# Side-chain replacements in a nanobody against a DUF86 protein

The target was a bacterial DUF86 domain-containing protein.

Target sequence: MTQCKDNIKLRHMLEHSREAVKLAEGKSRKDLDSDRKMELALTRLVEIIGEAAARVSNQTQNGYSEIPWSEIIGLRNRLIHGYDAVDMDILWEIIQVDLPGLIADLDIIIKELRE

Starting nanobody, numbered sequentially rather than by an antibody scheme: QVQLQESGGGLVQPGSSLRLSCAASGFAFEYYNMHWVRQAPGKGPEWVSIIFWNNGDTNYATSVKGRFSISRDNPSKTLYLQMNSLRPEDSAVYYCARDSFLGGLYPGDPGAFAYRGQGTQVTVSS

In silico complex, binder last:
Amino acid sequence: MTQCKDNIKLRHMLEHSREAVKLAEGKSRKDLDSDRKMELALTRLVEIIGEAAARVSNQTQNGYSEIPWSEIIGLRNRLIHGYDAVDMDILWEIIQVDLPGLIADLDIIIKELRE
Amino acid sequence: QVQLQESGGGLVQPGSSLRLSCAASGFAFEYYNMHWVRQAPGKGPEWVSIIFWNNGDTNYATSVKGRFSISRDNPSKTLYLQMNSLRPEDSAVYYCARDSFLGGLYPGDPGAFAYRGQGTQVTVSS
């Protein structure tokens, strides 16, 4: 039961990470300043990734230490400061630099779990 | 599980060069920024250098800029640090480290040291 629920949360992390990277494909950092819908969508996707990570059991987190669980869980706090203040440089960095590695590692982990 | 294994350290004289290597496994090396960090006895960790996975850009601590060069070989999952014009103050245990989230914006963040190897000793002494 715990393993089955954890697998679902891992898939949510992977799927939303892929969606965020795909939504930002072909865009520039400047597009975050001018495209309010994209900014809101990417911000929400990052929050969902963190929420899914927080619901993965401690046992699974410890078994897959290559995933930076505490940092992923804390992404919202690093991204959003005060009322309605999203740091666009941090958001862009998460999407462009950090998520591709998470996606690659989650893909490996999820494939191993099905075997 | 992230595994990082540093090698190439040794005892050398001031002005010498050394090349450190770091063999990586247990994660998708080609999609992570990589760092070198060093720690002298009785001191806290000191960030040395970063290489970015996405464009190959590099950055260095001011204390080593112009003397040290970071590089990577993604097919062999190996990180390198070429250290030239070594000084006694460069003596430390050198660790390679996998990036944490946002490590590219904040290379000196303590979280950047969470995924490191056992280190390789570099001693610069006359």
């Amino acid at each position: 039961m715990t393993q089955c629920k954890d697998n679902i949360k891992l898939r949510h992390m992977l799927e939303h990470s892929r969606e965020a990277v795909k939504l930002a494909e072909g865009k520039s950092r400047k597009d975050l300043d001018s495209d309010r819908k994209m900014e809101l969508a990417l911000t929400r996707l990052v929050e969902i990734i963190g929420e899914a990570a927080a619901r993965v059991s401690n046992q699974t987190q410890n078994g897959y230490s290559e995933i930076p669980w505490s940092e992923i869980i804390g992404l919202r706090n690093r991204l959003i400061h005060g009322y309605d203040a999203v740091d666009m440089d941090i958001l862009w960095e998460i999407i462009q630099v950090d998520l591709p590695g998470l996606i690659a590692d989650l893909d490996i982990i999820i494939k191993e779990l099905r075997e | 599980q992230v595994q990082l294994q540093e090698s190439g350290g040794g005892l050398v004289q001031p002005g010498s060069s050394l090349r450190l290597s770091c063999a990586a496994s247990g994660f998708a090396f080609e999609y992570y920024n990589m760092h070198w960090v060093r720690q002298a006895p009785g001191k806290g960790p000191e960030w040395v250098s970063i290489i970015f996975w996405n464009n190959g850009d590099t950055n260095y601590a001011t204390s080593v800029k112009g003397r040290f060069s970071i590089s990577r070989d993604n097919p062999s999952k190996t990180l390198y640090l070429q250290m030239n014009s070594l000084r006694p103050e460069d003596s430390a245990v050198y660790y390679c480290a996998r990036d944490s989230f946002l490590g590219g914006l904040y290379p000196g963040d303590p979280g950047a040291f969470a995924y490191r190897g056992q280190g390789t000793q570099v001693t610069v002494s006359s």

All structures and binding effects described here were predicted by computation, and none was measured.

## R98→P/Y106→W

Compared with the starting design, R98→P/Y106→W in CDR3 was computed to be strongly negative for binding. Binder R98 had formed a salt bridge with target D105 and a hydrogen bond to the backbone of target E66, while binder Y106 only grazed target R78 and I90. The variant could not be placed reliably and was dropped. Proline cannot reproduce arginine's side-chain bonds and constrains the backbone, although the bulkier tryptophan may also have contributed.

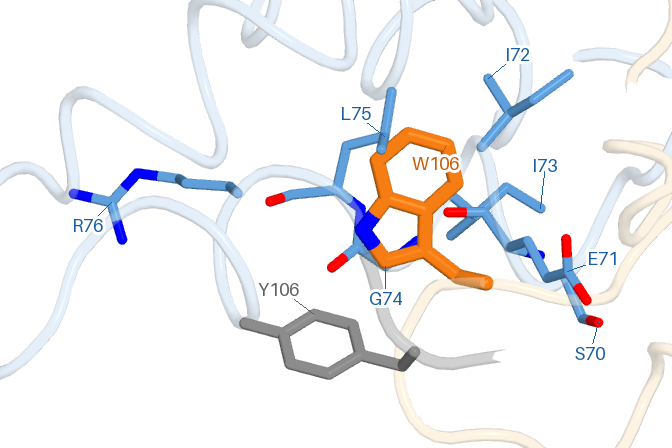
Y106→W laid onto the earlier pose near target S70 to R76, with the old side chain gray, the new one orange and target residues blue. These views use one predicted model apiece and draw its polar contacts as dashes; a bond that most other predictions lack is treated as absent in the text.

## L102→D

With L102→D in place, the binder was predicted to fall far short of the starting design, which was retained. In CDR3, L102 had rested against target R78, I90 and E93, its backbone hydrogen-bonded to target D98. No dependable binding geometry emerged for the variant. Aspartate probably gave up nonpolar contact while bringing negative charge close to the target's acidic E93 and D98.

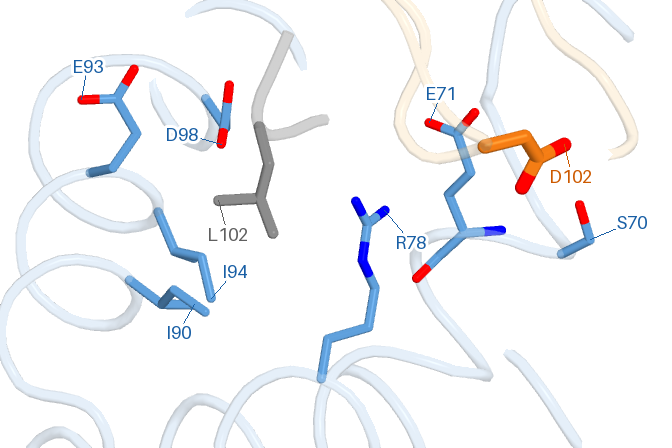
L102→D laid onto the earlier pose, among target R78, I90, E93, I94 and D98.

## G111→H

With G111→H, the nanobody ranked above the starting design in predicted binding and became the best design so far. This CDR3 glycine had brushed target E71, and histidine made similarly faint contact with target E71 and R78. Meanwhile, the backbone of binder F101 lost its hydrogen bond to target E71. These contacts did not explain the gain.

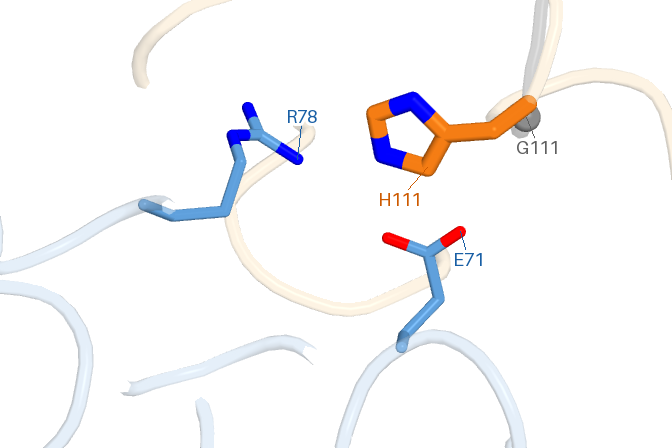
G111→H beside target E71 and R78.

## A28→S

Against the best design so far, the computed effect of A28→S on binding was flat, and alanine was kept. In CDR1, serine preserved the backbone hydrogen bond to target D105 and also bonded to it through its hydroxyl. Elsewhere, binder Y115 lost its hydrogen bond to the backbone of target I67. Gain and loss may have cancelled, or the new bond may have been worth little more than bonding to water.

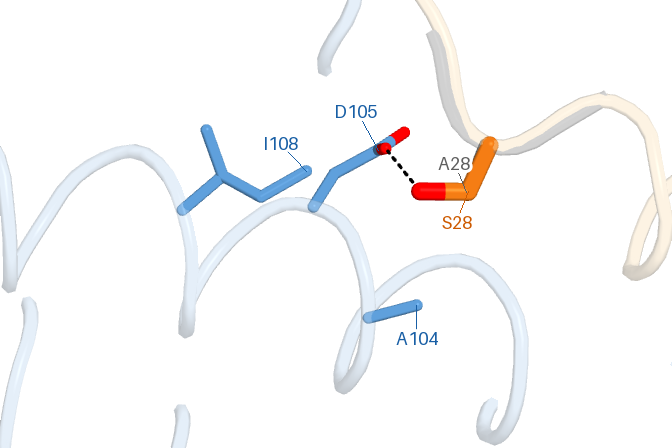
A28→S near target A104, D105 and I108.

## N55→G/L105→P

The variant carrying N55→G/L105→P was predicted to bind far less well than the best design so far and was set aside. N55 in CDR2 had made no persistent target contact, whereas L105 in CDR3 had lain against target I90 and E93. The modelled complex became uncertain. Proline could have distorted CDR3 and glycine could have loosened CDR2, but their effects were not separated.

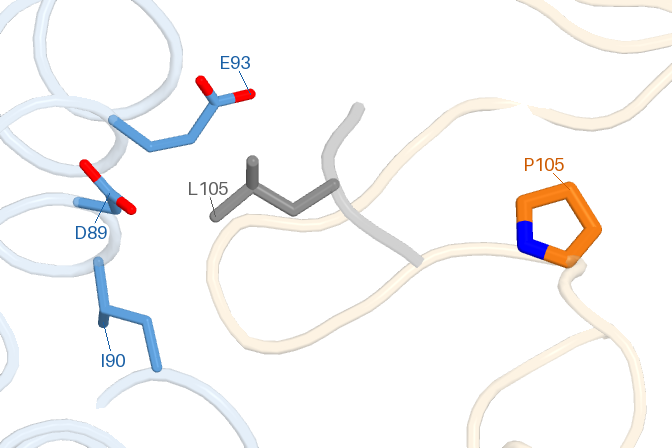
L105→P laid onto the earlier pose, next to target D89, I90 and E93.

## W53→Y

With W53→Y, the nanobody ranked below the best design so far in predicted binding, so tryptophan stayed. In CDR2, W53 had covered target V97 and P100 and hydrogen-bonded to the V97 backbone. Tyrosine kept the V97 interactions and added a bond to the backbone of target Q96, but lost the packing against P100. Binder F101 also lost its packing against target L99, while binder D99 no longer sat near the like-charged target D98. The broad indole surface seemed to matter more than the polar gains.

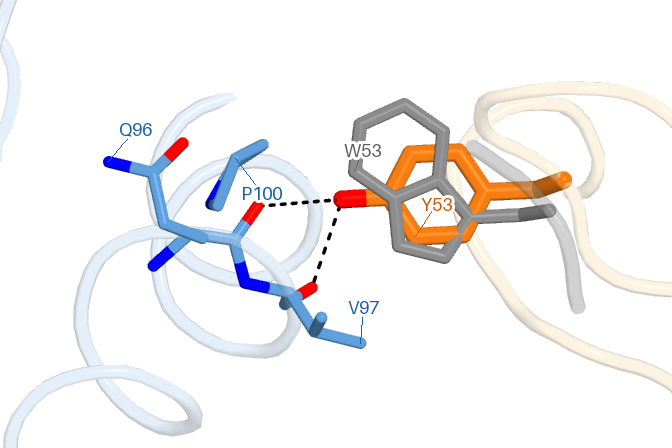
W53→Y with target Q96, V97 and P100.

## Y31→N

Y31→N was computed to be strongly negative for binding relative to the best design so far and was discarded. The CDR1 tyrosine had lain across target P100, G101 and A104, a helical patch where small residues leave room for a ring. With asparagine, no convincing complex was obtained. Its short, polar side chain was probably unable to cover that surface.

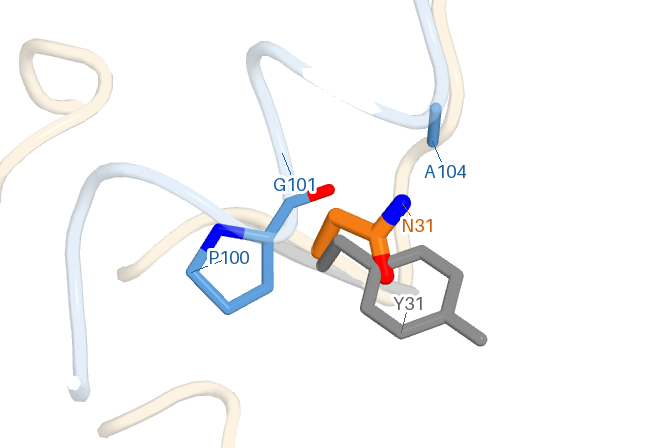
Y31→N laid onto the earlier pose, over target P100, G101 and A104.

## L105→Y

With L105→Y in place, the binder appeared to match the best design so far in predicted binding, and leucine was retained. Tyrosine maintained this CDR3 position's contacts with target I90 and E93, reached target D89, and bonded through its backbone to E93. The site seemed to have room for a larger side chain without rewarding the extra contact.

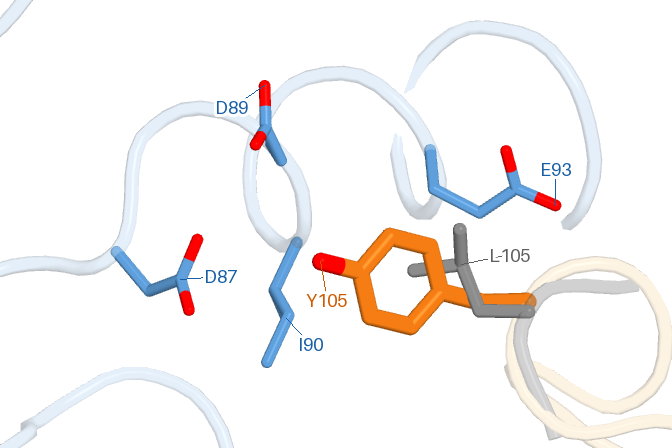
L105→Y alongside target D87, D89, I90 and E93.

## R98→L/L102→V

With R98→L/L102→V, predicted binding fell far below that of the best design so far, and neither CDR3 replacement was kept. Binder R98 had bonded to the backbone of target E66, though its earlier salt bridge was already absent. Binder L102 had nestled among target R78, I90, E93 and I94. The variant had no well-defined placement. Leucine lacks arginine's side-chain donors and valine has less reach than leucine, so either replacement could have been responsible.

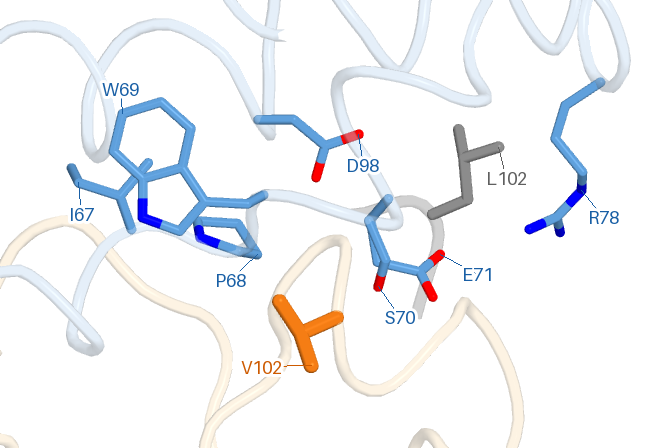
L102→V laid onto the earlier pose, with target residues including P68, E71, R78 and D98.

## N54→K/A114→K

The computed effect of N54→K/A114→K was positive for binding, and both replacements entered the best design so far. In CDR2, N54 had only skimmed target V97, whereas lysine hydrogen-bonded to the backbone and side chain of target Q96. In CDR3, A114 had lacked a steady partner, whereas lysine formed a salt bridge with target E71.

The close approach of binder D99 to target D98 disappeared, as did the bond from binder Y115 to the backbone of target I67. Long, positive side chains plausibly suited this acidic surface, but neither lysine was tested alone.

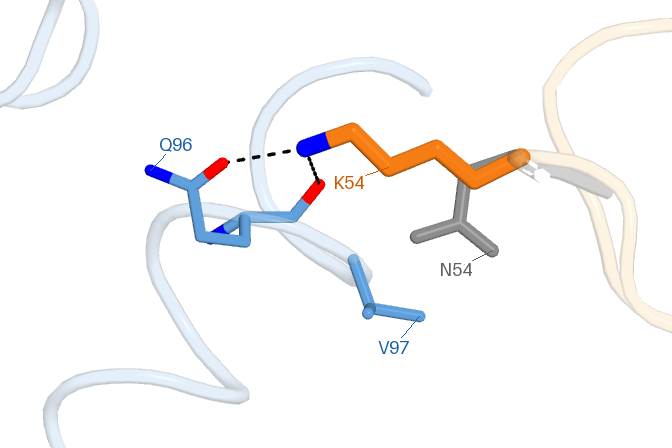
N54→K beside target Q96 and V97.

## L102→S

With L102→S in place, the binder was predicted to underperform the best design so far by a wide margin, and the variant was dropped. Serine kept the backbone hydrogen bond to target D98 and added a side-chain bond to it. However, leucine's packing against target R78, I90, E93 and I94 vanished, and binder L105 no longer leaned on target E93. As with aspartate, a small polar group seemed unable to stand in for nonpolar bulk.

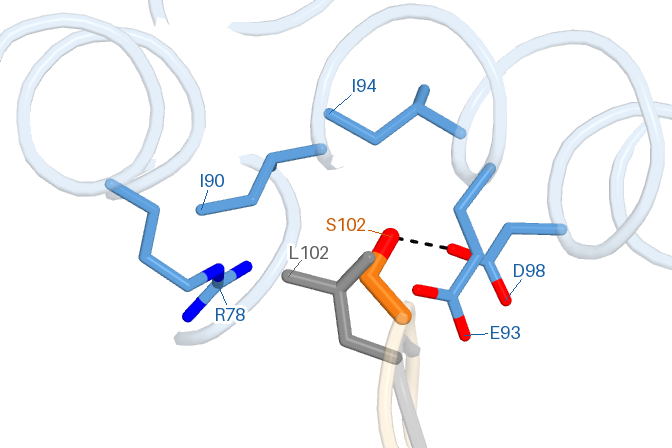
L102→S among target R78, I90, E93, I94 and D98.

## F52→R/S100→T

With F52→R/S100→T, the nanobody ranked above the best design so far in predicted binding, and both replacements were carried forward. Position 52 in CDR2 made no lasting target contact before or after. Position 100 in CDR3 stayed in marginal contact with target P68, E71 and D98. The contacts therefore left the gain unexplained. Added positive charge or a steadier loop from the branched threonine might have helped.

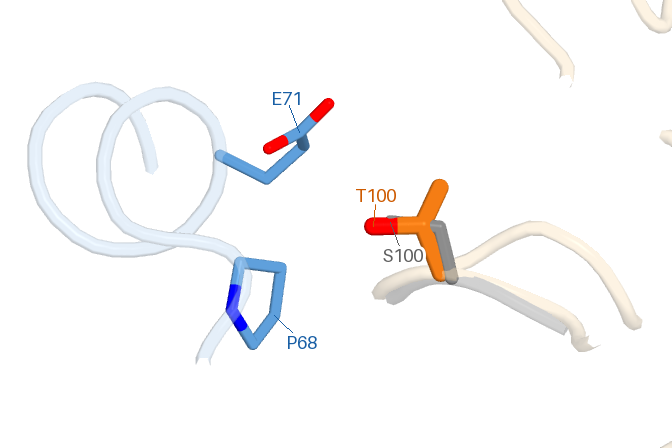
S100→T near target P68 and E71.

## A28→L/R98→I

Compared with the best design so far, A28→L/R98→I was computed to be strongly negative for binding and was not adopted. The backbone of binder A28 had bonded to target D105, and the side chain of binder R98 to the backbone of target E66. The variant's position on the target was unresolved. Losing arginine fitted the earlier results at position 98, although leucine may also have crowded the CDR1 contact.

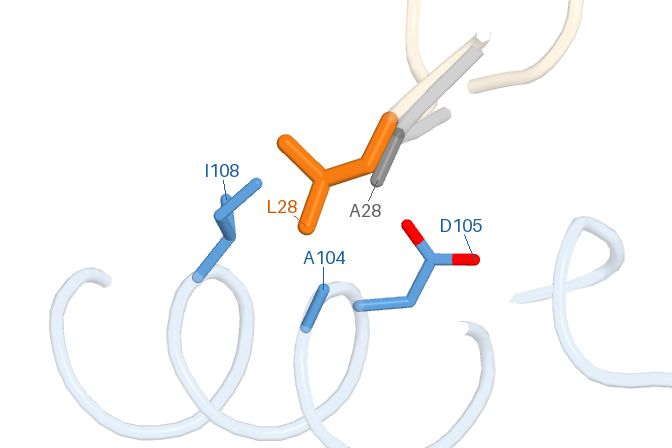
A28→L laid onto the earlier pose, near target A104, D105 and I108.

## F27→H/Y115→W

With F27→H/Y115→W in place, the binder was expected to bind much more weakly than the best design so far, which stood. F27 in CDR1 had lightly touched target E66 and D105, while Y115 in CDR3 had rested on target P68 and bonded to the backbone of target S65. The variant sat differently on the target, with binder H27 meeting target D87 and D89, and binder W115 against target V97. These contacts reflected a rearranged complex, for which neither replacement could be singled out.

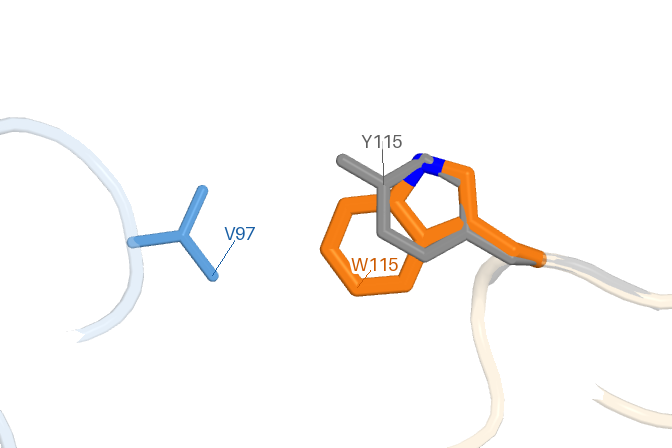
Y115→W near target V97, with the old binder laid onto the new pose.

## Y115→G

With Y115→G, the nanobody ranked below the best design so far in predicted binding, and tyrosine was kept. Glycine made no stable target contact, giving up both the packing against target P68 and the bond to the backbone of target S65. Tyrosine probably suited this target loop by supplying a ring and a hydroxyl together, though glycine's flexibility may have added to the cost.

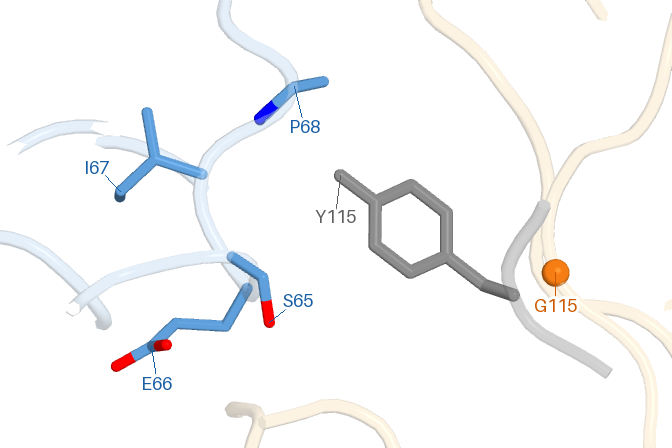
Y115→G beside target S65, E66, I67 and P68.

## Y31→F/W53→M

Y31→F/W53→M had a large negative computed effect on binding relative to the best design so far and was discarded. Binder Y31 and W53 had together covered target V97, P100, G101 and A104, and no reliable arrangement was found without them. Phenylalanine retained a ring but lacked the hydroxyl, while methionine lacked both the flat indole and its donor for the target V97 backbone. Methionine was the more drastic change, but phenylalanine was not shown to be harmless.

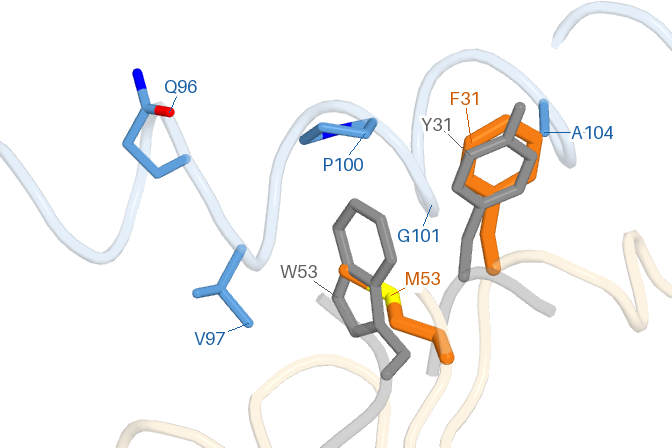
Y31→F/W53→M with target Q96, V97, P100, G101 and A104.

## R98→N

With R98→N in place, predicted binding lagged far behind that of the best design so far, so arginine remained. Asparagine made no sustained target contact. The bond to the backbone of target E66 was lost, along with that from binder Y115 to the backbone of target S65. This variant isolated position 98 and suggested that polarity was insufficient without arginine's reach or charge.

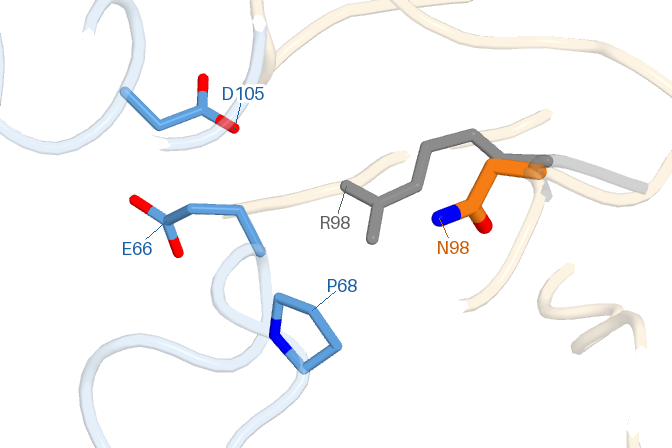
R98→N with target E66, P68 and D105.

## Y106→H

With Y106→H, the nanobody ranked alongside the best design so far in predicted binding, and the replacement was not taken up. The CDR3 tyrosine had made only glancing contact with target R78 and I90. Histidine had no steady partner, and binder L105 lost its packing against target I90. The level outcome suggested that position 106 was peripheral.

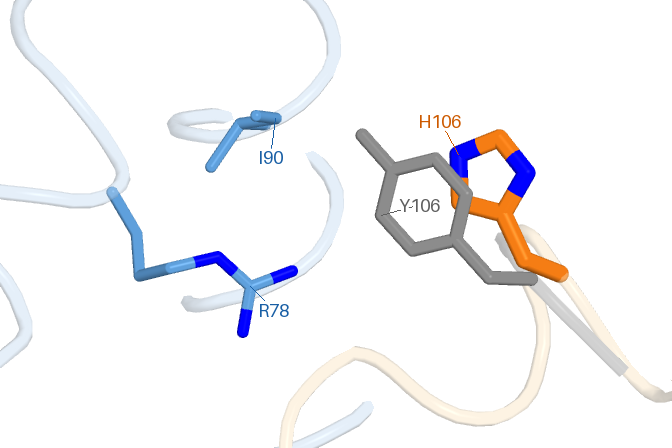
Y106→H near target R78 and I90.

## The final design

The best design overall combined F52→R/N54→K/S100→T/G111→H/A114→K. It ranked far above the starting nanobody in predicted binding, and its interface was modelled with confidence.

Final sequence: QVQLQESGGGLVQPGSSLRLSCAASGFAFEYYNMHWVRQAPGKGPEWVSIIRWKNGDTNYATSVKGRFSISRDNPSKTLYLQMNSLRPEDSAVYYCARDTFLGGLYPGDPHAFKYRGQGTQVTVSS

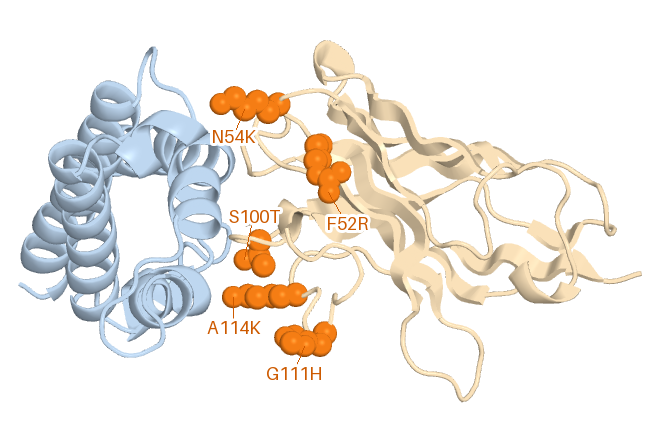
The final complex, with the target pale blue, the binder pale orange and side chains that differ from the start shown as orange spheres.

## What the target wanted from a binder

The predictions favored large nonpolar and aromatic side chains against the target's helices: tyrosine at binder position 31 over target P100, G101 and A104, tryptophan at 53 over target V97 and P100, and leucine at 102 against target R78, I90, E93 and I94. Binder position 105 accepted leucine or tyrosine. Binder F101 occupied a largely hydrophobic patch including target I72, L75, L99 and L102, and binder Y32 engaged target G101 and D105, but neither was varied.

At the target loop from S65 to P68, the predictions favored arginine at binder position 98 and tyrosine at 115, both bonding to the target backbone. Around this core they favored lysines at binder positions 54 and 114, introduced together near target Q96 and E71. Binder H111 and the R52/T100 pair were also preferred, for reasons the contacts did not reveal.

Every predicted gain came from positions that had made little or no target contact. The changes to avoid were replacing binder R98, shortening L102 or making it polar, and removing the rings at binder positions 31, 53 or 115. Proline in CDR3 was suspect, though tried only in pairs of replacements. Where core packing was lost, an added hydrogen bond did not restore predicted binding.